# Reshaping a minibinder for a glucose transport protein

We start with a helical minibinder of 64 residues. It lays its fourth helix across the strands and loops of its target, with some support from its first and second helices. That target is the glucose-specific PTS component IIC/IIB/IIA from Bacillota, possibly just one domain of it.

Target sequence: MFLKFKKEEDICSPINGTVKPITEAPDPAFSQKMMGDGFCVEPEDGVVVSPVKGTVATVFPTKHAVGITTKKGLELIIHFGMETVSLNGEGFTALVEAGDKVDVGDELLKVDIEKIKDKVPSLVTPVVVSNAEGKTFDLVKEGKVNRGEVVLKVK

Starting binder: MLEEALRRALERSSPYIRSYFEEVRGGRSAEEALEAIKEKAKKDLEFRIFLYDVISELIKLERR

A model of the two together, with the target as the first chain:
């Protein structure tokens, strides 16, 4: 039996929380899609898992952002919170490193939300495909989600 | 403003990014160095994250 040969890729929520369109991100670099197209999540907790099957391209030194590439060439950025780079890693624990292969639901980061929530303007977490040119983005879920639920379809 | 935005972003970046910046900066302007970074970011996700930090710092500096 042949499985489907669609060019569409599913992107899941990496976080338990509330999904919104990327245009609702509280930072114009994300909300104006300068960093790509996707969605954002208001996190309920600090467990961050891979939204896709792929390879970790980078874990930024401050551990607030992770880059992942999929086999079909999507280039994702998960950026936990706003201005969280300024925390210099405080509250962040990386569970992966560049080169690691991951599946949907594999843990990437642990974030101590209670420690950091009052030190930054927002915990809203963009999840964007940074190589968005020529792709179609279909946000198929908004509102309350659990980690691993499909929220975005990219073709 | 670009010089200061680059300085702030570089402080939080990796040795990999800082080494590349030293390579391309030489006697170039901050604007010319930024163009080299934009080209690198087309092929490197770590540089895209770094570029966002530069842009974010620029926006903050413009707001005073």
């Amino acid at each position: 039996m042949f499985l489907k040969f669609k060019k569409e890729e599913d992107i899941c929520s990496p976080i338990n929380g509330t999904v919104k369109p990327i245009t609702e991100a509280p930072d114009p670099a994300f909300s104006q899609k300068m960093m790509g197209d996707g969605f954002c999540v208001e996190p309920e907790d600090g467990v961050v898992v891979s939204p896709v099957k792929g390879t970790v391209a980078t874990v930024f030194p401050t551990k607030h952002a992770v880059g992942i590439t999929t086999k079909k060439g999507l280039e994702l950025i998960i950026h936990f919170g706003m201005e969280t780079v300024s925390l210099n890693g405080e509250g962040f624990t990386a569970l992966v490193e560049a080169g690691d292969k991951v599946d949907v639901g594999d843990e990437l980061l642990k974030v101590d939300i209670e420690k950091i929530k009052d030190k930054v303007p927002s915990l809203v977490t963009p999840v964007v495909v940074s190589n968005a040119e020529g792709k179609t983005f279909d946000l198929v879920k908004e509102g309350k989600v659990n980690r691993g639920e499909v929220v975005l379809k990219v073709k | 403003m670009l010089e200061e935005a680059l300085r702030r972003a570089l402080e939080r970046s990796s040795p990999y990014i800082r080494s590349y910046f030293e390579e391309v900066r030489g006697g170039r302007s901050a604007e010319e160095a930024l163009e080299a970074i934009k080209e690198k970011a087309k092929k490197d996700l770590e540089f895209r994250i770094f570029l966002y930090d530069v842009i974010s710092e620029l926006i903050k500096l413009e707001r005073r």

Along the fourth helix, binder Leu45, Ile49 and Tyr52 cover a largely hydrophobic surface that includes target Phe30, Met35, Phe60 and Ile77. Binder Arg48 and Lys60 form salt bridges with target Glu75 and Glu83.

Every structure and binding effect here is predicted by computation, not measured at the bench. All swaps are in the binder, and each mutant is compared with the parent, the best design so far.

## Ile55 to Pro

With Pro at 55, predicted affinity is lower. Ile55 rests against target Met34, whereas proline finds no lasting partner and probably strains the main binding helix. Binder Glu46 also loses its hydrogen bond to target Thr58. We keep Ile55.

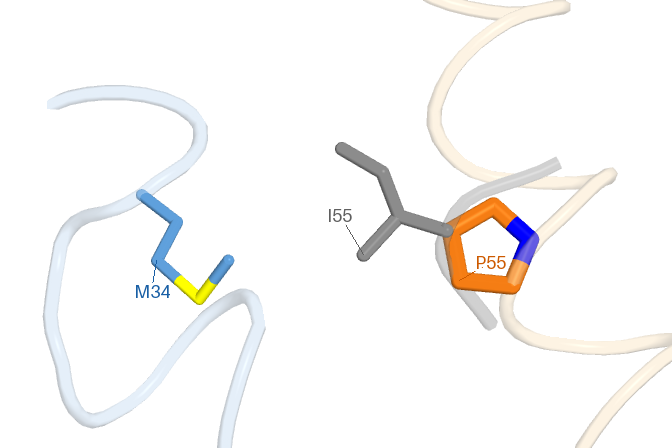
Ile55 to Pro beside target Met34, with the old side chain gray, the new one orange and target residues blue. These views use one predicted model apiece and draw its polar contacts as dashes; only those that persist from model to model count as bonds in the text.

## Ser14 to Ala, Leu45 to Phe, Glu46 to Tyr, Arg63 to Phe

This mutant ranks far lower, and it cannot be placed reliably on the target. In the parent, Leu45 and Glu46 lie against the target's strands, so adjacent aromatic rings may crowd that surface. We can't single out one swap.

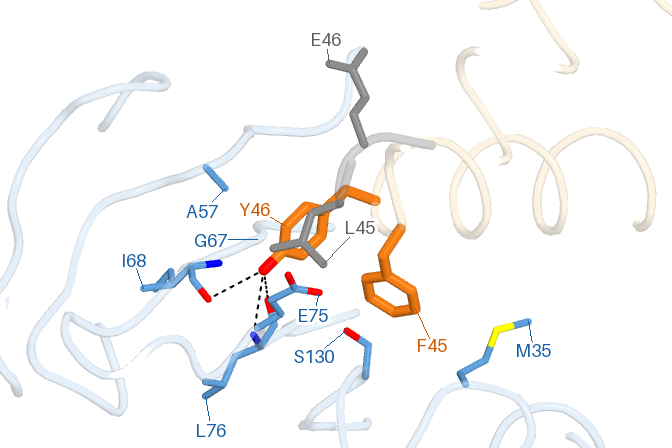
Leu45 to Phe and Glu46 to Tyr, with target Ala57, Gly67 and Glu75.

## Leu45 to Met

Met at 45 makes a better predicted binder. Leucine touches target Ala57, Gly67, Glu75 and Ile77. Methionine keeps Gly67 and Glu75 but trades the others for Ile68 and Thr69, and its longer, flexible chain plausibly follows the strands more closely. Although binder Glu46 loses its hydrogen bond to target Thr58, this becomes the parent.

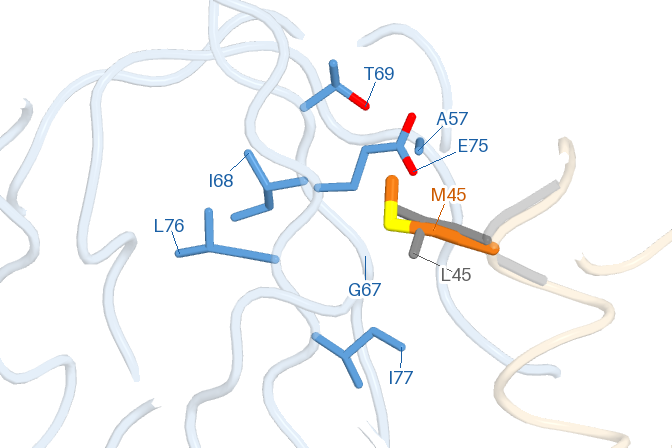
Leu45 to Met among target Ala57, Gly67, Ile68, Thr69 and Glu75.

## Arg12 to Tyr, Ser13 to Ala, Tyr52 to Met, Ile59 to Phe

Together, these swaps improve predicted binding. Arg12 meets only target Val85, while Tyr12 also spreads over Thr62, Ser86 and Asn88. Phe59 reaches target Pro28, Ala29 and Met34, where isoleucine has no stable contact. Met52 gives up tyrosine's hydrogen bond to target Asp27 but stays with Phe30 and Met35 and adds Ile77. Ala13, like serine, only grazes the surface.

Binder Met45 also picks up target Ala57, Leu76 and Ile77. Broader nonpolar coverage is a likely explanation, though the credit belongs to the group. We carry all four forward.

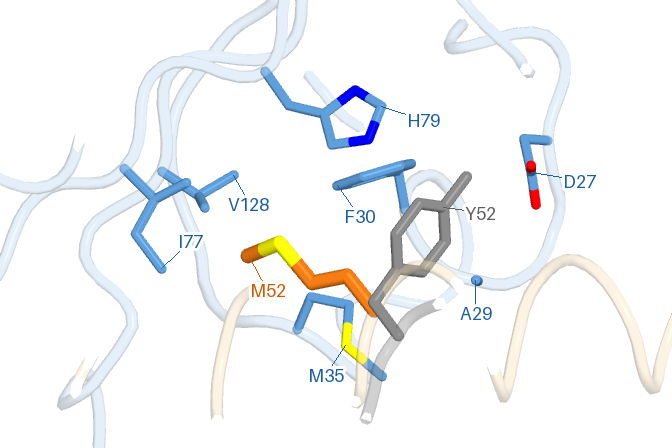
Tyr52 to Met, with target Asp27, Phe30, Met35 and Ile77.

## Tyr12 to Arg, Ile17 to Val, Met45 to Leu, Phe59 to Tyr

Here predicted affinity is much lower. Arg12 hydrogen-bonds to the backbone of target Val85 but leaves Thr62 and Asn88. Val17 falls short of target Phe60, Leu45 misses target Leu76, and Tyr59 retains only target Pro28. Binder Arg48 loses its polar links too. The combined retreat probably outweighs the new bond, and the parent stays.

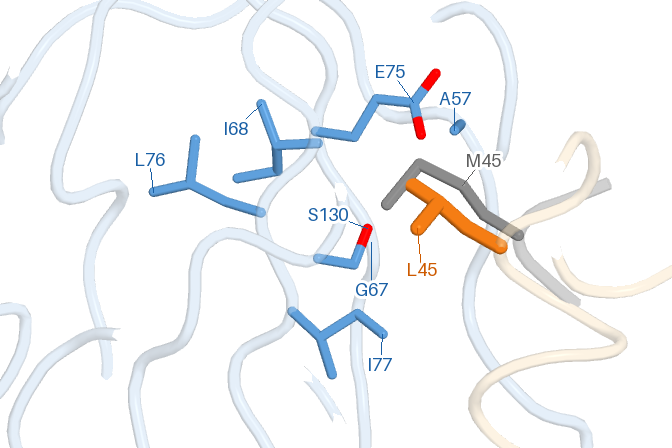
Met45 to Leu near target Gly67, Glu75, Leu76 and Ile77.

## Lys60 to Thr

Threonine at 60 leaves predicted binding essentially unchanged. The salt bridge to target Glu83 disappears, and the shorter side chain merely brushes that residue, suggesting the charge pair contributes little. Lys60 remains.

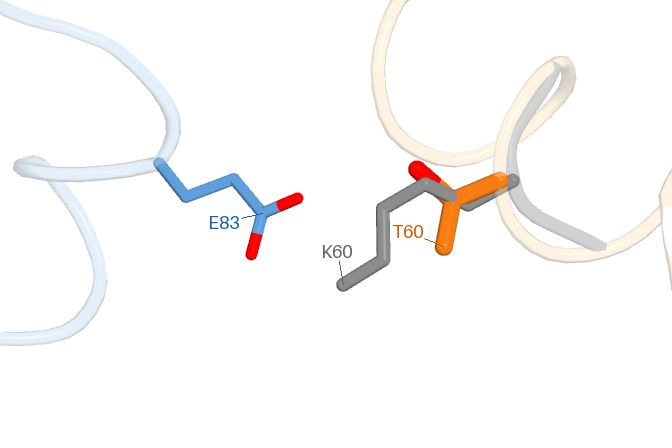
Lys60 to Thr opposite target Glu83.

## Glu46 to Lys

Reversing the charge at 46 gives a far poorer predicted binder. Lysine keeps glutamate's contacts with target Thr58 and Phe60 and even adds Pro61. Yet binder Tyr12 comes away from target Thr62, Val85 and Ser86, so the cost may lie in how the whole binder sits. We keep Glu46.

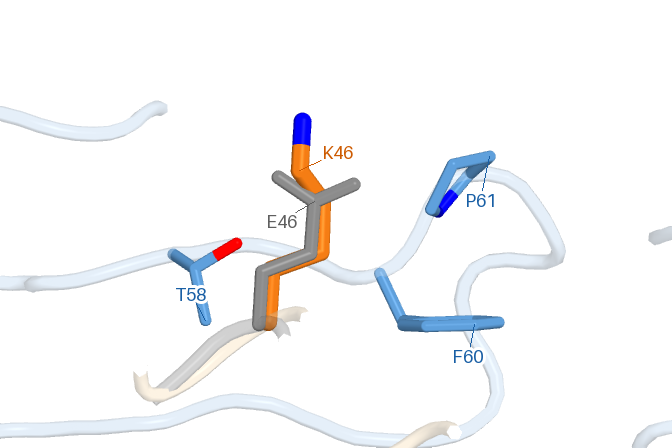
Glu46 to Lys beside target Thr58, Phe60 and Pro61.

## Arg48 to Met

The Met48 mutant ranks higher. Arginine's salt bridge to target Glu75 and hydrogen bond to Ser130 both vanish, while methionine lies against Ile77 and Ser130. Burying a charge means stripping away water, so a nonpolar chain may suit this spot better. This is our new parent.

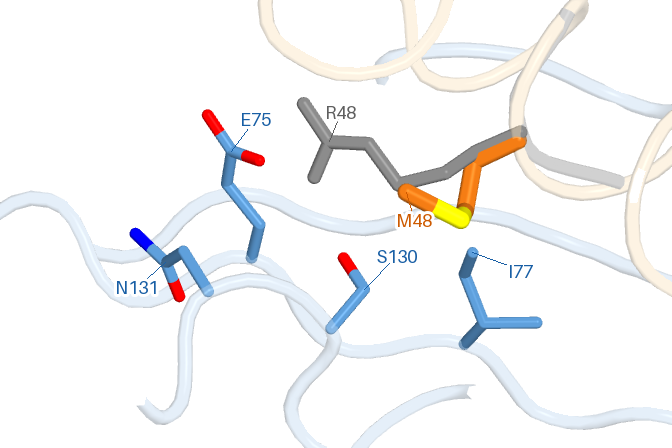
Arg48 to Met, with target Glu75, Ile77 and Ser130.

## Ala9 to Ile

Predicted binding is sharply reduced with Ile at 9. Neither side chain engages the target, but binder Tyr12 loses target Val85, Ser86 and Asn88. Perhaps the extra bulk shifts the first helix. Ala9 stays.

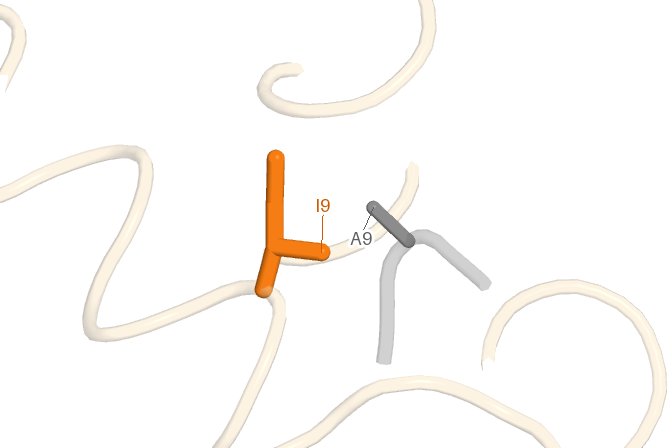
Ala9 to Ile, with the old binder laid onto the new pose and no target residue nearby.

## Ile55 to Met

With Met at 55, the design ranks about level with the parent. Isoleucine touches target Ala29, Met34 and Met35, and methionine only Met35. Binder Leu51 now reaches that residue as well, possibly compensating. We retain Ile55.

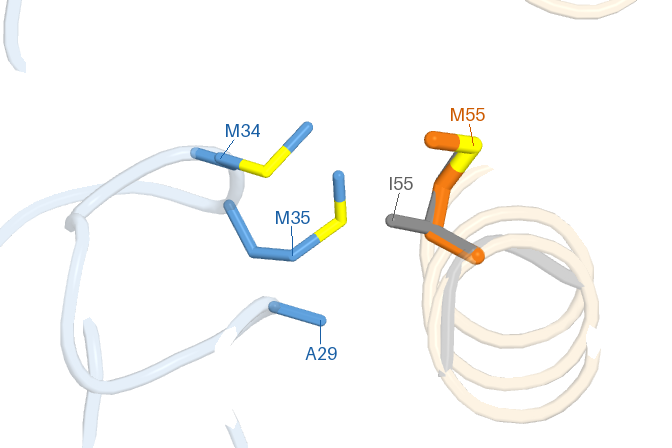
Ile55 to Met near target Ala29, Met34 and Met35.

## Gly26 to Ser

Serine at 26 ranks far lower. This loop position stays off the target in both designs, yet binder Tyr12 loses target Thr62, Val85 and Asn88. Glycine permits backbone angles that serine resists, so the turn may need it. Gly26 is kept.

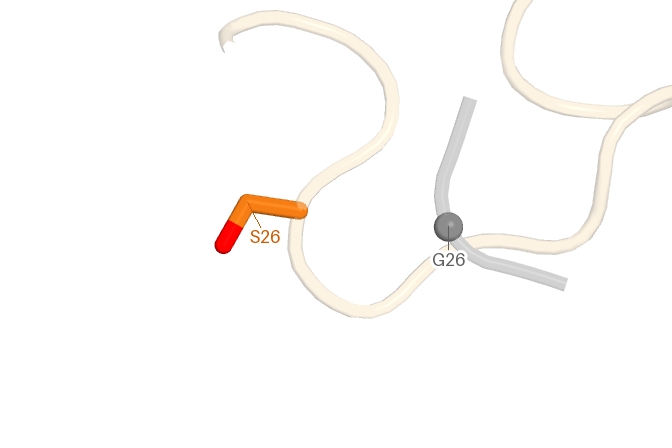
Gly26 to Ser, with the old binder laid onto the new pose and no target residue nearby.

## Arg7 to Glu

Predicted affinity hardly moves with Glu at 7. Neither residue of this first-helix position engages the target, which probably explains the tolerance. The parent stands.

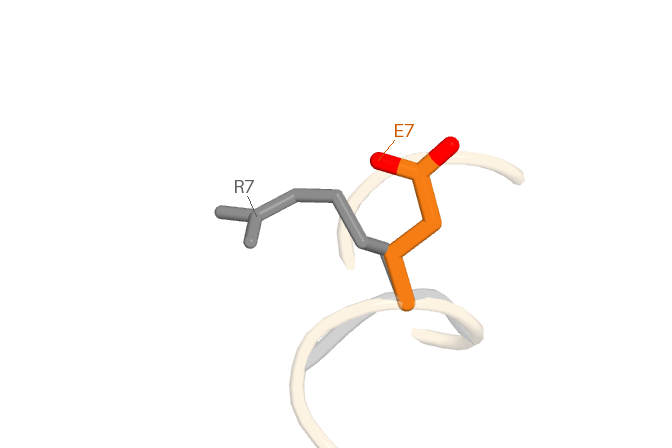
Arg7 to Glu, with no target residue close enough to draw.

## Ile37 to Val

Trimming Ile37 to Val makes predicted affinity much lower. This third-helix position is outside the interface, but binder Tyr12 loses target Thr62, Val85 and Ser86. The missing methyl group may loosen the helical bundle. Binder Glu46 regains its hydrogen bond to target Thr58 without rescuing the mutant, so we keep Ile37.

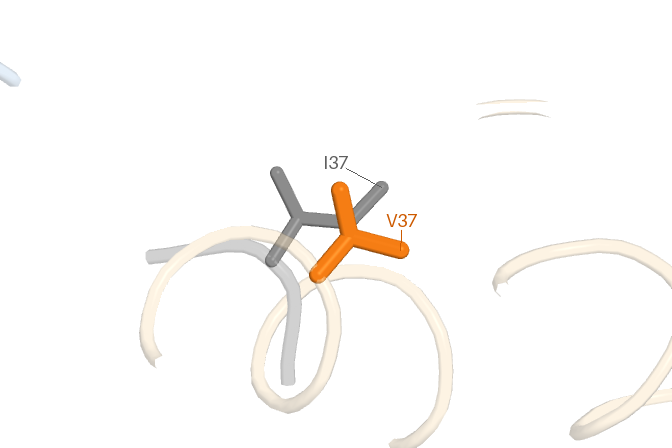
Ile37 to Val, with the old binder laid onto the new pose and no target residue nearby.

## Phe50 to Val, Asp53 to Tyr, Ile55 to Tyr, Lys60 to Arg

This combination is a poorer predicted binder. In the parent, Asp53 hydrogen-bonds to target His64 and His79, and tyrosine forfeits those bonds. Tyr55 loses target Ala29, and Arg60 forms no salt bridge with target Glu83. Val50 still touches target Phe60, though binder Ile17 no longer does. The histidine bonds may matter, but no mutant tests them alone. We keep none of these swaps.

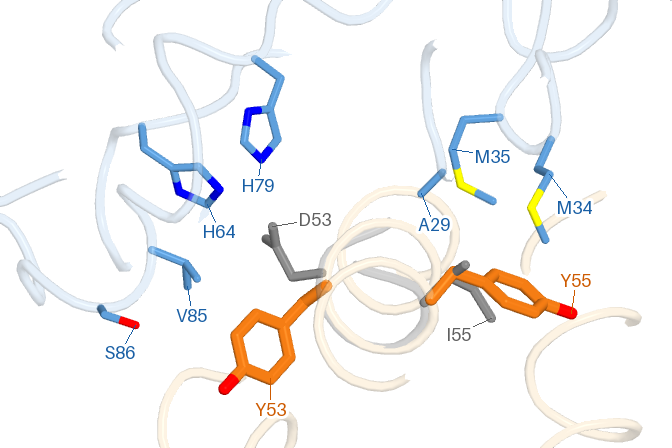
Asp53 to Tyr and Ile55 to Tyr, with target Met34, Met35, His64 and His79.

## Ser14 to Asn, Glu46 to Asp, Met52 to Tyr, Lys60 to Tyr

Predicted binding is greatly reduced, and no trustworthy binding arrangement emerges. The parent's Glu46 and Met52 both sit in the main interface, but the starting design accommodates Tyr52, and without dependable contacts the cause stays open. The parent is retained.

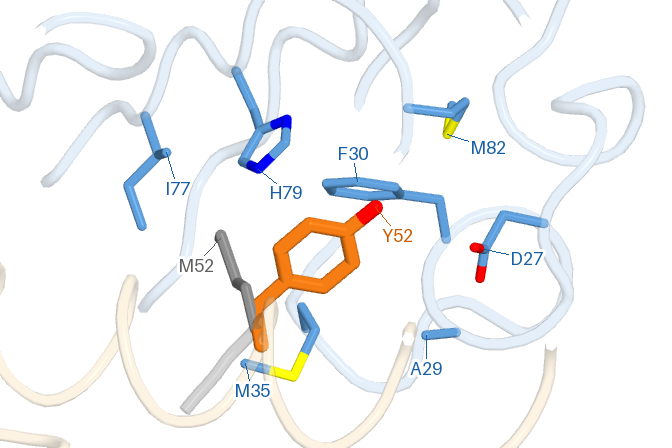
Met52 to Tyr among target Asp27, Phe30, Met35 and Ile77.

## Ala13 to Asp, Met45 to Leu, Glu46 to Asp, Phe59 to Met

These swaps rank far below the parent. Asp13 loses alanine's light touch on the target, and Leu45 leaves target Ile68 and Leu76. Asp46 gains a hydrogen bond to target Thr58, while Met59 keeps phenylalanine's partners. Binder Tyr12 again slips from target Thr62, Val85 and Ser86, which may contribute. We stay with the parent.

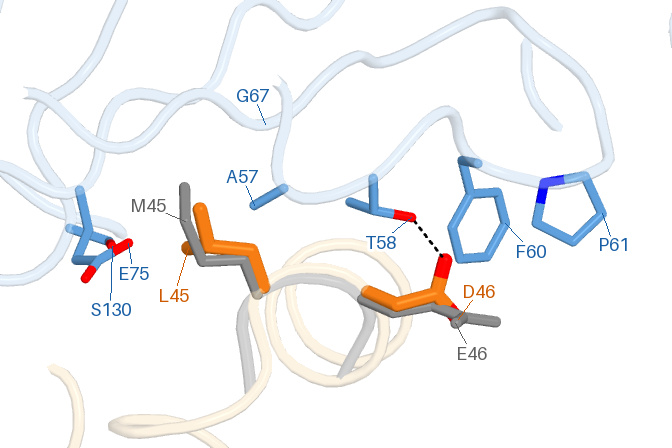
Met45 to Leu and Glu46 to Asp, with target Ala57, Thr58, Phe60 and Glu75.

## Glu11 to Pro

Proline at 11 leaves predicted binding about the same. Neither residue holds onto the target, and binder Leu51 gains target Met35. Near the end of the first helix, proline is perhaps less disruptive than within the main binding helix. Glu11 stays.

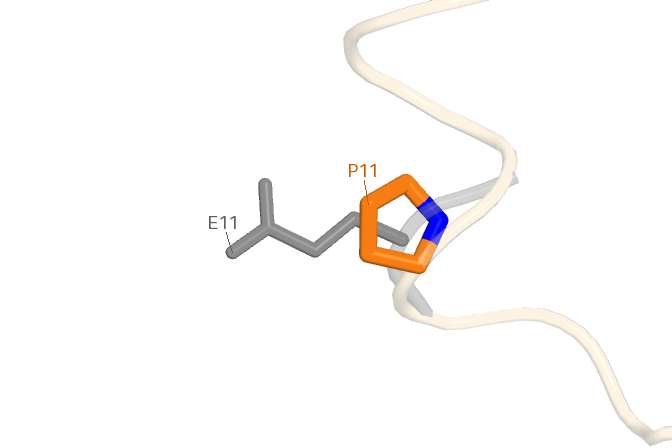
Glu11 to Pro, with no target residue close enough to draw.

## Ser19 to Arg, Ile37 to Val, Met45 to Leu, Phe59 to Leu

The result is a much poorer predicted binder. Positions 19 and 37 remain off the target. Leu59 keeps phenylalanine's partners, but Leu45 loses target Ile68 and Leu76, and binder Tyr12 loses target Thr62 and Val85. Val37 is costly alone and could account for much of this. We keep the parent.

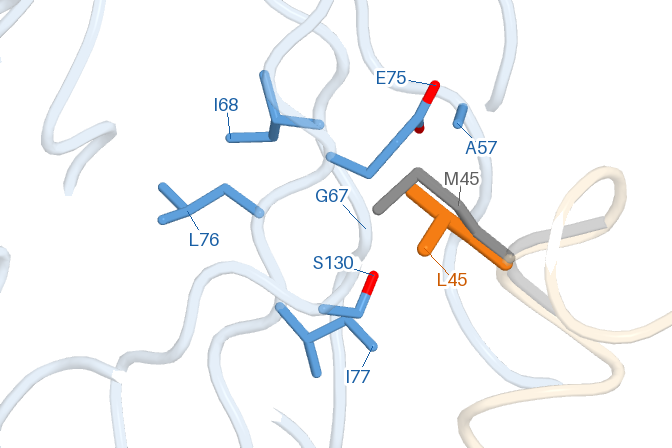
Met45 to Leu beside target Gly67, Ile68, Leu76 and Ile77.

## What this target wants

The best design overall carries Tyr12, Ala13, Met45, Met48, Met52 and Phe59. It ranks far higher than the start, with a confidently predicted interface.

Final binder: MLEEALRRALEYASPYIRSYFEEVRGGRSAEEALEAIKEKAKKDMEFMIFLMDVISELFKLERR

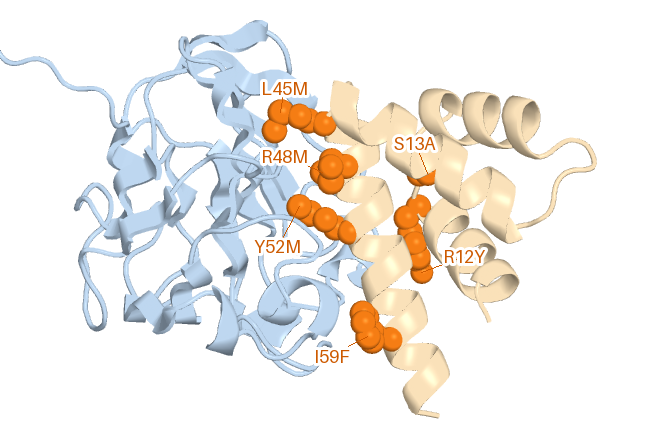
The final complex, with the target pale blue, the binder pale orange and side chains that differ from the start as orange spheres.

The predictions favor a largely nonpolar face on the fourth helix. The clearest evidence is for flexible methionines at binder 45 and 48, over the target strands around Gly67 and Ile77. Binder Ile49 and Phe50, helped by Ile17, cover target Phe60, while Met52 and Ile55 meet the loop around target Met35. Aromatic Tyr12 near target Val85 and Phe59 near target Pro28 extend the interface, though their support, like Met52's, comes from combined swaps.

Among polar binder residues, the predictions favor Glu46 over lysine. The best design also has Asp53 hydrogen-bonded to target His64 and His79, and Ser56 to target Asp27. The salt bridges from binder 48 and 60 appear dispensable.

Finally, the predictions argue against proline at binder 55 and against disturbing Ala9, Gly26 or Ile37. Those three lie outside the interface, yet each swap there loosens Tyr12's hold, suggesting that this target needs a well-supported scaffold as well as a matching surface.